# Shaping a minibinder against arsenate reductase

The target is arsenate reductase (glutaredoxin) from a Flavobacteriales bacterium.

Target sequence: MPEYTIYHNPGCTKSCNVLEMLRERGIEPRVVDYLSDVPDIHELETLVLKLGIPARDLVRKNEPLYVRRYQDQELSEHEWIRVMHENPQLIERPVVIKGHKAVIGRPMEKILELINRK

Starting binder: MALSREEEIDRIVEAILEFLSEVRDSLSDEDRRALARRLMRFQRDVTSGRLDVPPEDVRAVLRRMLRRIIEARAARA

Backbone model:
């Protein structure tokens, strides 16, 4: 099994730049096109645990759906995960997973920190 | 030799993920969601320093957490 996974959006320049940077360093991650192969609830829960952040912080705050419907709501962790499962465009990208750890690749320096961790 | 804080947090997160993996398939969706919610809270509390739990004690804490979830559901029945 690959040591790294990237939740990737081919239409996003920053997501592409992170994947390219991984490959330049000799890392071939498992690539998940999360808009086509939507993570289930269990995968999102695991991802949030690996990220160590509130689930809401994984949500893209500039998405029109977030601004229109969700920015003023106080949802639980499970409810935010459900929102992202049902509306995967809301999931921030890229996300890079290394074993039990994950980071959102914004800024890209977080990816370098992840690579240099044990 | 003492573990660094980063190493302690890494071991704690690993224990959380292993525990969830071990029990997930035996739980109802309701109990699994309740457990996942508490695990996310626990992980953030440990990472922030709000809780100080040695890594070797984590699994006992998680087992007690699960037991309380199951007992609460049984009491509602």
């Amino acid at each position: 099994m690959p040591e790294y996974t990237i939740y990737h959006n081919p239409g996003c320049t920053k997501s592409c730049n992170v994947l390219e940077m991984l490959r330049e360093r000799g890392i071939e991650p498992r690539v998940v096109d999360y808009l086509s192969d939507v993570p289930d609830i269990h995968e999102l829960e695991t991802l949030v645990l690996k990220l160590g952040i509130p689930a809401r912080d994984l949500v893209r705050k500039n998405e029109p759906l977030y601004v229109r419907r969700y920015q003023d709501q106080e949802l639980s962790e499970h409810e935010w995960i459900r929102v992202m499962h049902e509306n995967p465009q809301l999931i921030e990208r890229p996300v890079v997973i290394k074993g039990h750890k994950a980071v959102i690749g914004r800024p890209m320096e977080k990816i370098l920190e992840l690579i240099n961790r044990k | 030799m003492a573990l660094s804080r980063e190493e302690e947090i890494d071991r704690i997160v690993e224990a959380i993920l292993e525990f969830l993996s071990e029990v997930r398939d035996s739980l109802s969706d309701e109990d699994r969601r309740a457990l996942a919610r508490r695990l996310m809270r626990f992980q953030r509390d440990v990472t922030s320093g709000r809780l100080d739990v040695p890594p070797e004690d984590v699994r006992a804490v998680l087992r007690r957490m699960l037991r309380r979830i199951i007992e609460a559901r049984a009491a509602r029945a």

Every structure and outcome here is a prediction, and none rests on a binding measurement.

## Helix 1 and the target's Lys101 and His42

The starting binder is the first template, the design that a mutant is made from and compared with. The first mutant, D10M+R24N, is computed to be unfavorable. In the template's helix 1, Asp10 forms a salt bridge with target Lys101, and Arg24 rests against target His42. The mutant cannot be placed reliably on the target, so its contacts are unknown. Losing the charge pair may matter, but either swap could be responsible.

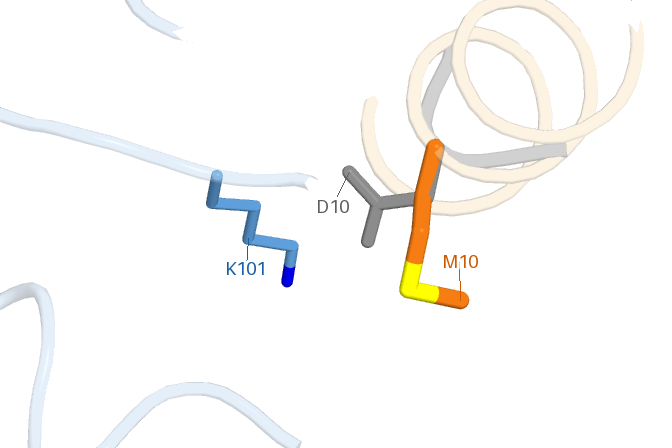
D10M near target Lys101, with the mutant laid onto the template's pose, the old side chain in gray, the new in orange and the target residue in blue. Dashes in these pictures mark polar contacts in a single prediction; some don't hold up in repeat predictions, and the text doesn't count them.

## Helix 2 and the target's Glu45, Leu49 and His78

A36H, in helix 2, is computed to be strongly favorable and becomes the template. Binder Ala36 touches only target Glu45. Histidine keeps that contact, hydrogen-bonds to the Glu45 backbone and reaches target Leu49, so it probably fills space that a methyl group leaves empty. Elsewhere, binder Arg24 and Gln43 gain hydrogen bonds to target Thr46 and the Leu49 backbone, respectively, while binder Arg44 loses its salt bridge with target Glu77.

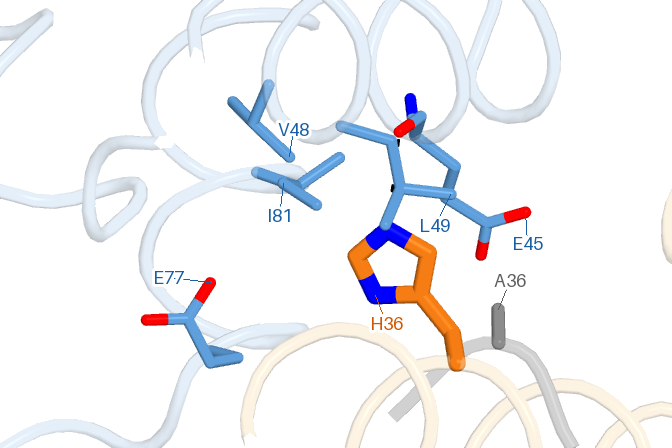
A36H among target Glu45, Val48, Leu49, Glu77 and Ile81.

For E18Q+R33A, the computed effect is unfavorable. Glu18, in binder helix 1, only grazes target His100, and glutamine finds no lasting contact. In helix 2, Ala33 still touches target His78, as arginine does. The shorter side chain may cover that ring less well, although the contacts do not settle the cause.

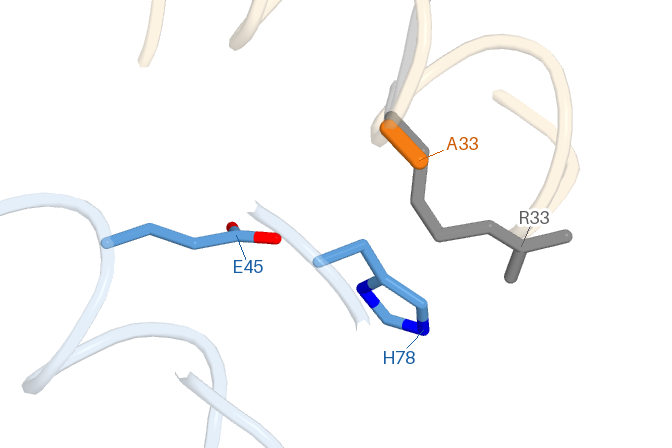
R33A beside target Glu45 and His78.

The pair R33H+H36Y is computed to be strongly unfavorable. Binder His33 stays against target His78. Tyr36 spreads onto target Glu77, His78 and Ile81 but lacks the backbone hydrogen bond, and packing is lost between binder Arg32 and target Glu45, and between binder Gln43 and target Leu49. Whichever swap is responsible, touching more of the target does not guarantee a better design.

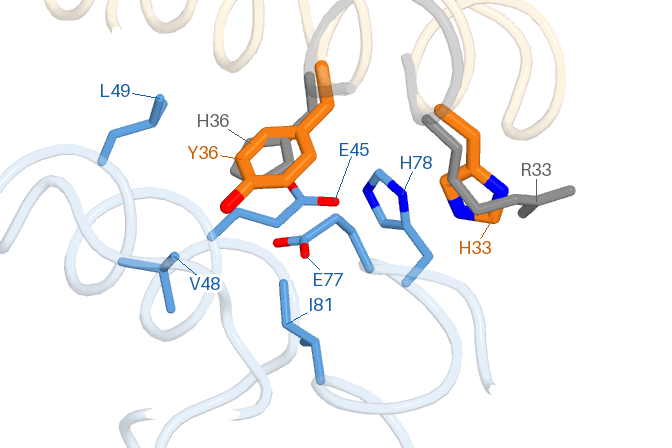
R33H+H36Y with target Glu45, Leu49, Glu77, His78 and Ile81.

V13Q+R33I is computed to be favorable, and both swaps enter the template. In binder helix 1, position 13 trades faint contact with target Leu49 and His100 for faint contact with Lys101. Ile33 takes arginine's place against target His78, and binder Leu39 now meets target Leu49 as Gln43 stops packing there. A branched hydrocarbon may suit the histidine ring, but neither swap is tested alone.

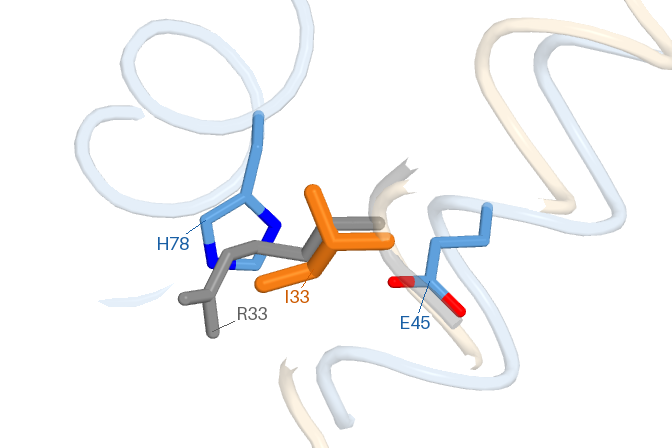
R33I beside target Glu45 and His78.

With I33P, the computed result is strongly unfavorable. Proline still touches target His78, and binder Gln13 gains a hydrogen bond to the target's Leu49 backbone. However, binder Arg32 loses its salt bridge with target Glu45, and Arg24 its hydrogen bond to the target's His42 backbone. Proline has no amide hydrogen to donate within a helix, so it plausibly distorts helix 2 and shifts its neighbors.

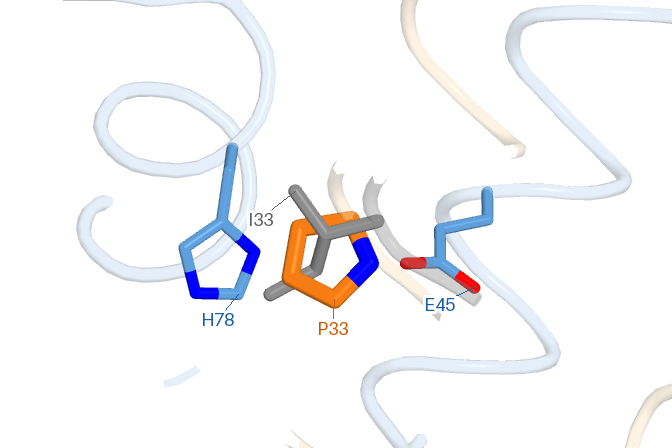
I33P beside target Glu45 and His78.

The mutant E18G+R32N is computed to be unfavorable. Binder Arg32 lies along target His42 and Glu45 and pairs with the latter's charge, whereas the short, neutral asparagine only brushes His42. Binder Arg24 picks up a salt bridge to Glu45, but Ile16 loses touch with target Leu49. Gly18 gives up a marginal contact with target His100 and may also loosen helix 1, so the cost could be shared.

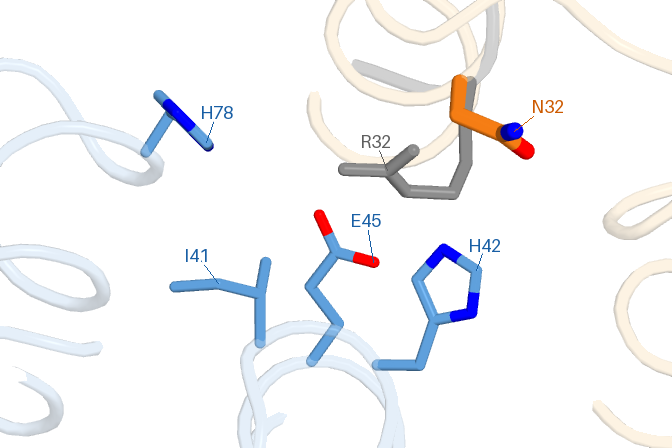
R32N with target Ile41, His42, Glu45 and His78.

## Helix 1 and the loop at target His100

E18H is computed to be neutral, leaving the template as it is. Binder Glu18 scarcely reaches target His100, and histidine holds no steady contact, which suggests there is little here to lose.

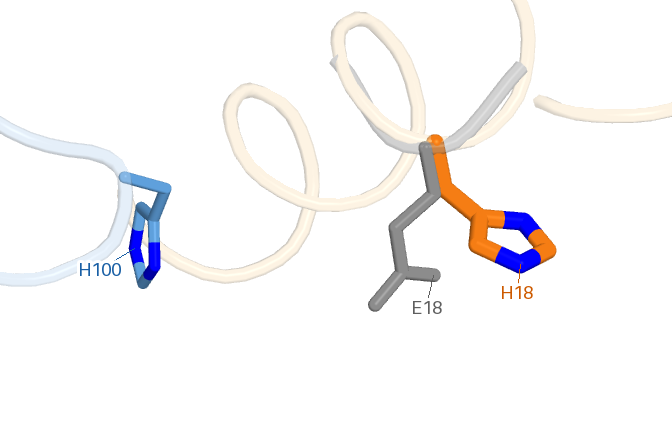
E18H near target His100.

The swap Q13K makes no appreciable computed difference and is not kept. Binder Gln13 just skims target Lys101, while lysine lies against target His100 and hydrogen-bonds to the Lys50 backbone. The cost of ordering and partly desolvating a flexible, charged side chain may offset these new contacts.

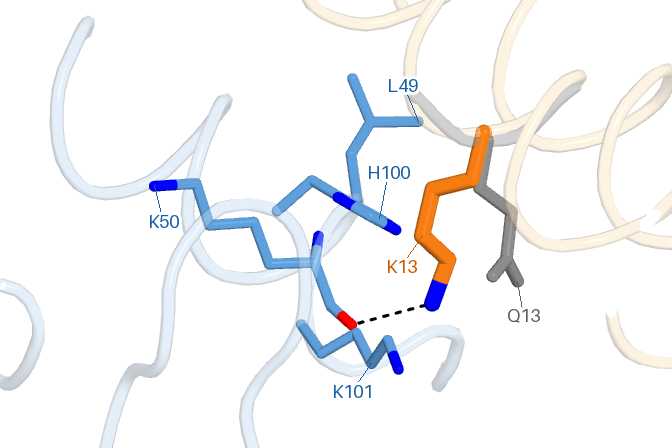
Q13K with target Leu49, Lys50, His100 and Lys101.

## Both helices around target Leu49

Together, R32N+H36A are computed to be strongly unfavorable. Binder Asn32 again cannot form the salt bridge with target Glu45, and Ala36 gives up both the backbone hydrogen bond and the contact with target Leu49. Binder Ile16 and Leu39 also leave Leu49, and new hydrogen bonds from Gln13 do not compensate. The result agrees with the earlier preference for histidine over alanine at position 36.

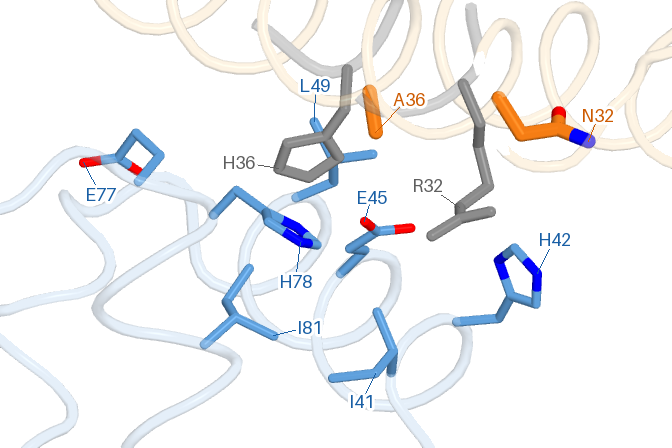
R32N+H36A with target His42, Glu45, Leu49 and their neighbors.

L20W+M40R is computed to be favorable and becomes the template. In binder helix 1, Leu20 hardly reaches target Leu49, whereas tryptophan covers Glu45, Thr46 and Leu49 and hydrogen-bonds to Thr46. In helix 2, Arg40 keeps methionine's packing against target Val48 and Leu49, extends to Ile53, hydrogen-bonds to its backbone and forms a salt bridge with Glu77. Binder Gln13 also gains hydrogen bonds to the target backbone. Both new side chains combine a packing surface with a hydrogen-bond donor, which seems to suit a nonpolar patch with a polar rim, though their contributions cannot be separated.

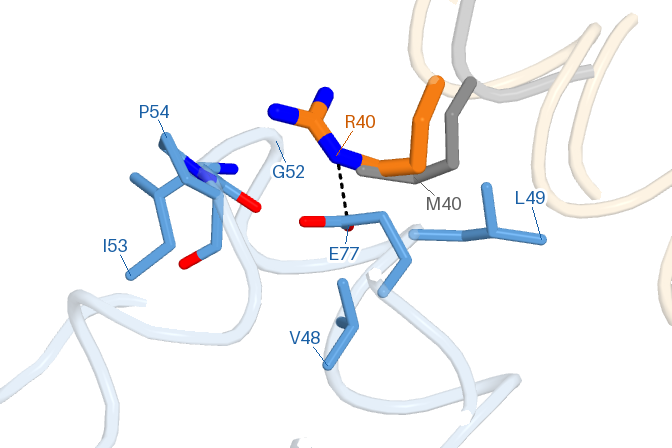
M40R with target Val48, Leu49, Ile53, Pro54 and Glu77.

The computed effect of L17M+H36W is neutral, so the template stands. Binder Met17 meets target Leu49, Lys50 and His100, just as leucine does. Trp36 keeps the hydrogen bond to the target's Glu45 backbone and extends to Glu77, His78 and Ile81. Meanwhile, binder Gln13 loses a hydrogen bond and Gln43 some packing, which may cancel any gain. A large ring can apparently fit at position 36, so bulk alone is unlikely to explain the tyrosine mutant.

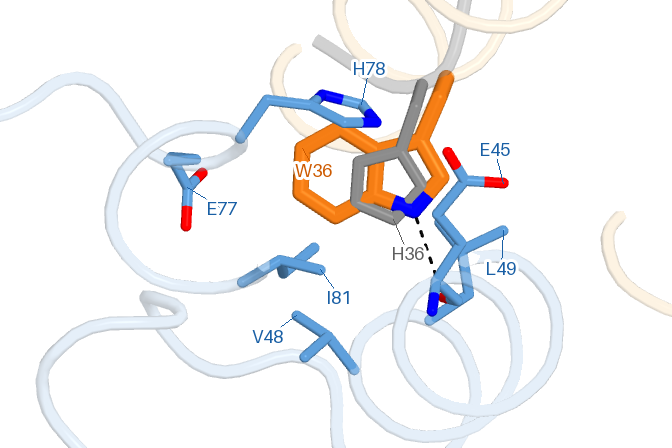
H36W among target Glu45, Val48, Leu49, Glu77, His78 and Ile81.

## The rim at target Arg117 and His100

E6I is computed to be neither favorable nor unfavorable, and is dropped. Binder Glu6, early in helix 1, makes only glancing contact with target Arg117 in this template, and isoleucine does the same. The salt bridge seen here in the starting design is already absent, which may be why the charge is dispensable.

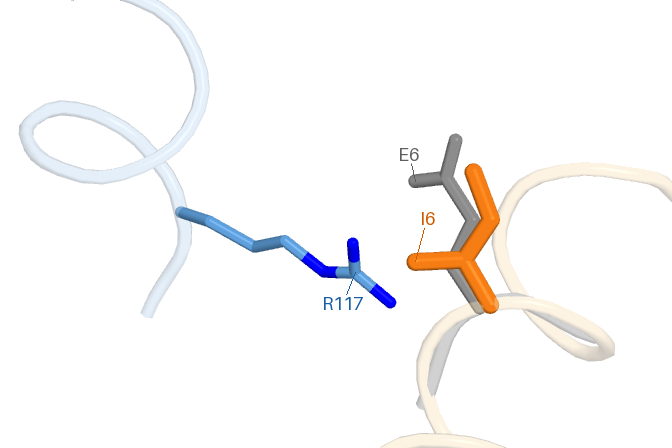
E6I near target Arg117.

E18K leaves the computed outcome essentially unchanged and is not carried forward. Binder Lys18 has no stable partner, where glutamate grazes target His100. Tolerance of a charge reversal suggests that this position lies outside the working interface. It also hints that the partner swaps mattered in the earlier double mutants at position 18.

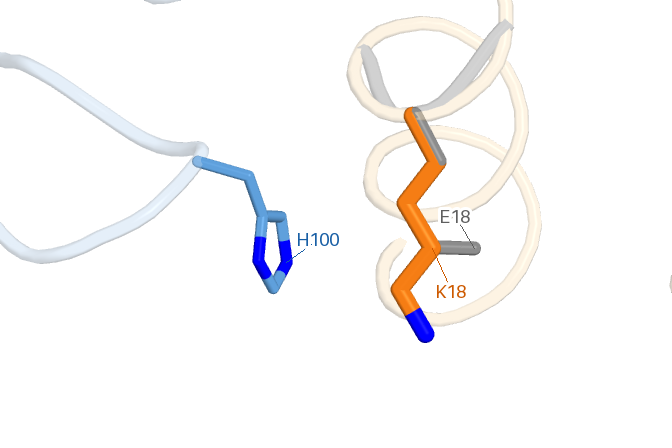
E18K near target His100.

## Binder position 36 and helix 1

For E6R+H36L, the computed result is neutral, and the template stays. Binder Arg6 brings a like charge near target Arg117. Leu36 lacks histidine's backbone hydrogen bond and its contact with target Val48, but still covers Glu45 and Leu49, while binder Arg40 adds packing against target Glu77. In this template, the hydrogen bond from position 36 therefore appears not to be essential.

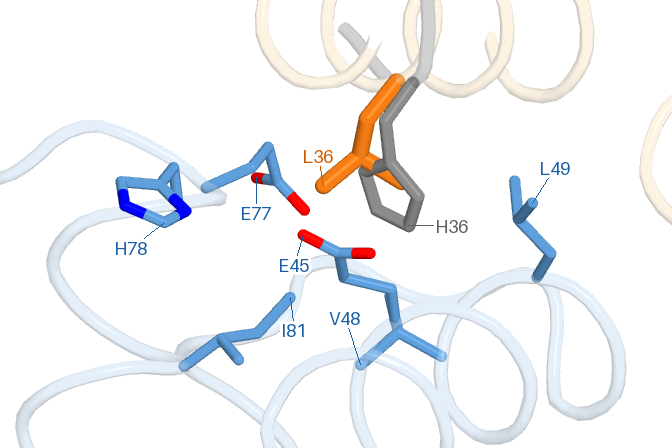
H36L among target Glu45, Val48, Leu49, Glu77, His78 and Ile81.

L17W+H36N is computed to be strongly unfavorable. In the template, binder Leu17 nestles against target Leu49, Lys50 and His100, and His36 against Glu45, Val48 and Leu49. No trustworthy arrangement of the mutant complex emerges, so contacts cannot explain the result. Tryptophan may crowd its site, or the small, polar asparagine may pack poorly.

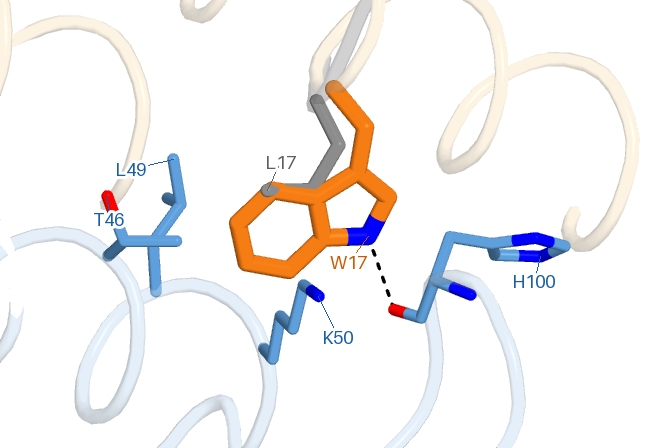
L17W with target Thr46, Leu49, Lys50 and His100.

## The whole interface

The best design carries V13Q+L20W+R33I+H36 in place of the starting residues, the histidine coming from A36H, together with M40R. It is computed to be strongly favorable relative to the start, and its interface is predicted with confidence.

Final binder: MALSREEEIDRIQEAILEFWSEVRDSLSDEDRIALHRRLRRFQRDVTSGRLDVPPEDVRAVLRRMLRRIIEARAARA

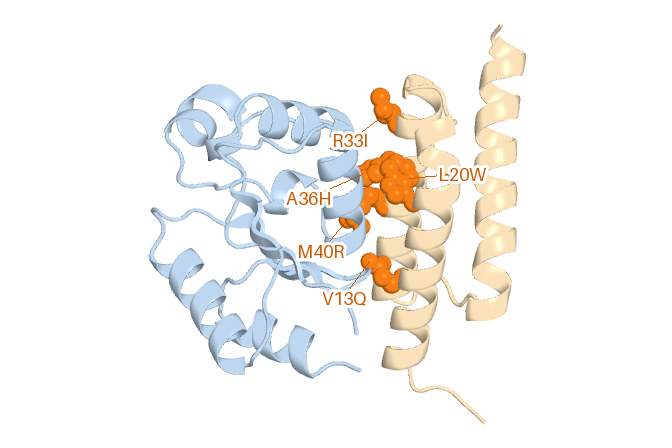
The final complex, with the target in pale blue, the binder in pale orange and the side chains that differ from the start as orange spheres.

The predictions favor a binder that surrounds target Leu49 from both helices, here with Leu17, Trp20, His36, Leu39, Arg40 and Gln43. The clearest evidence is at binder position 36, where histidine alone gives a large gain over alanine. Tryptophan and leucine, which also reach Leu49, are tolerated there in double mutants. Position 17 accepts a flexible, nonpolar leucine or methionine, and Trp20 and Arg40 are favored as a pair that offers both packing and hydrogen bonds.

Around this center, the favored design matches the target's charges: binder Arg32 pairs with Glu45, Arg40 with Glu77, and Asp10 with Lys101 and Arg117. Binder Gln13 and Ile33, also favored as a pair, supply a donor for the target backbone and a nonpolar surface for target His78. The swaps tried at binder positions 6 and 18 bring no gain.

The predictions argue against proline at binder position 33. With less certainty about the individual swaps, they also disfavor mutants that remove the charge of Asp10, Arg24 or Arg32, shrink position 33 to alanine, or carry R33H+H36Y or L17W+H36N.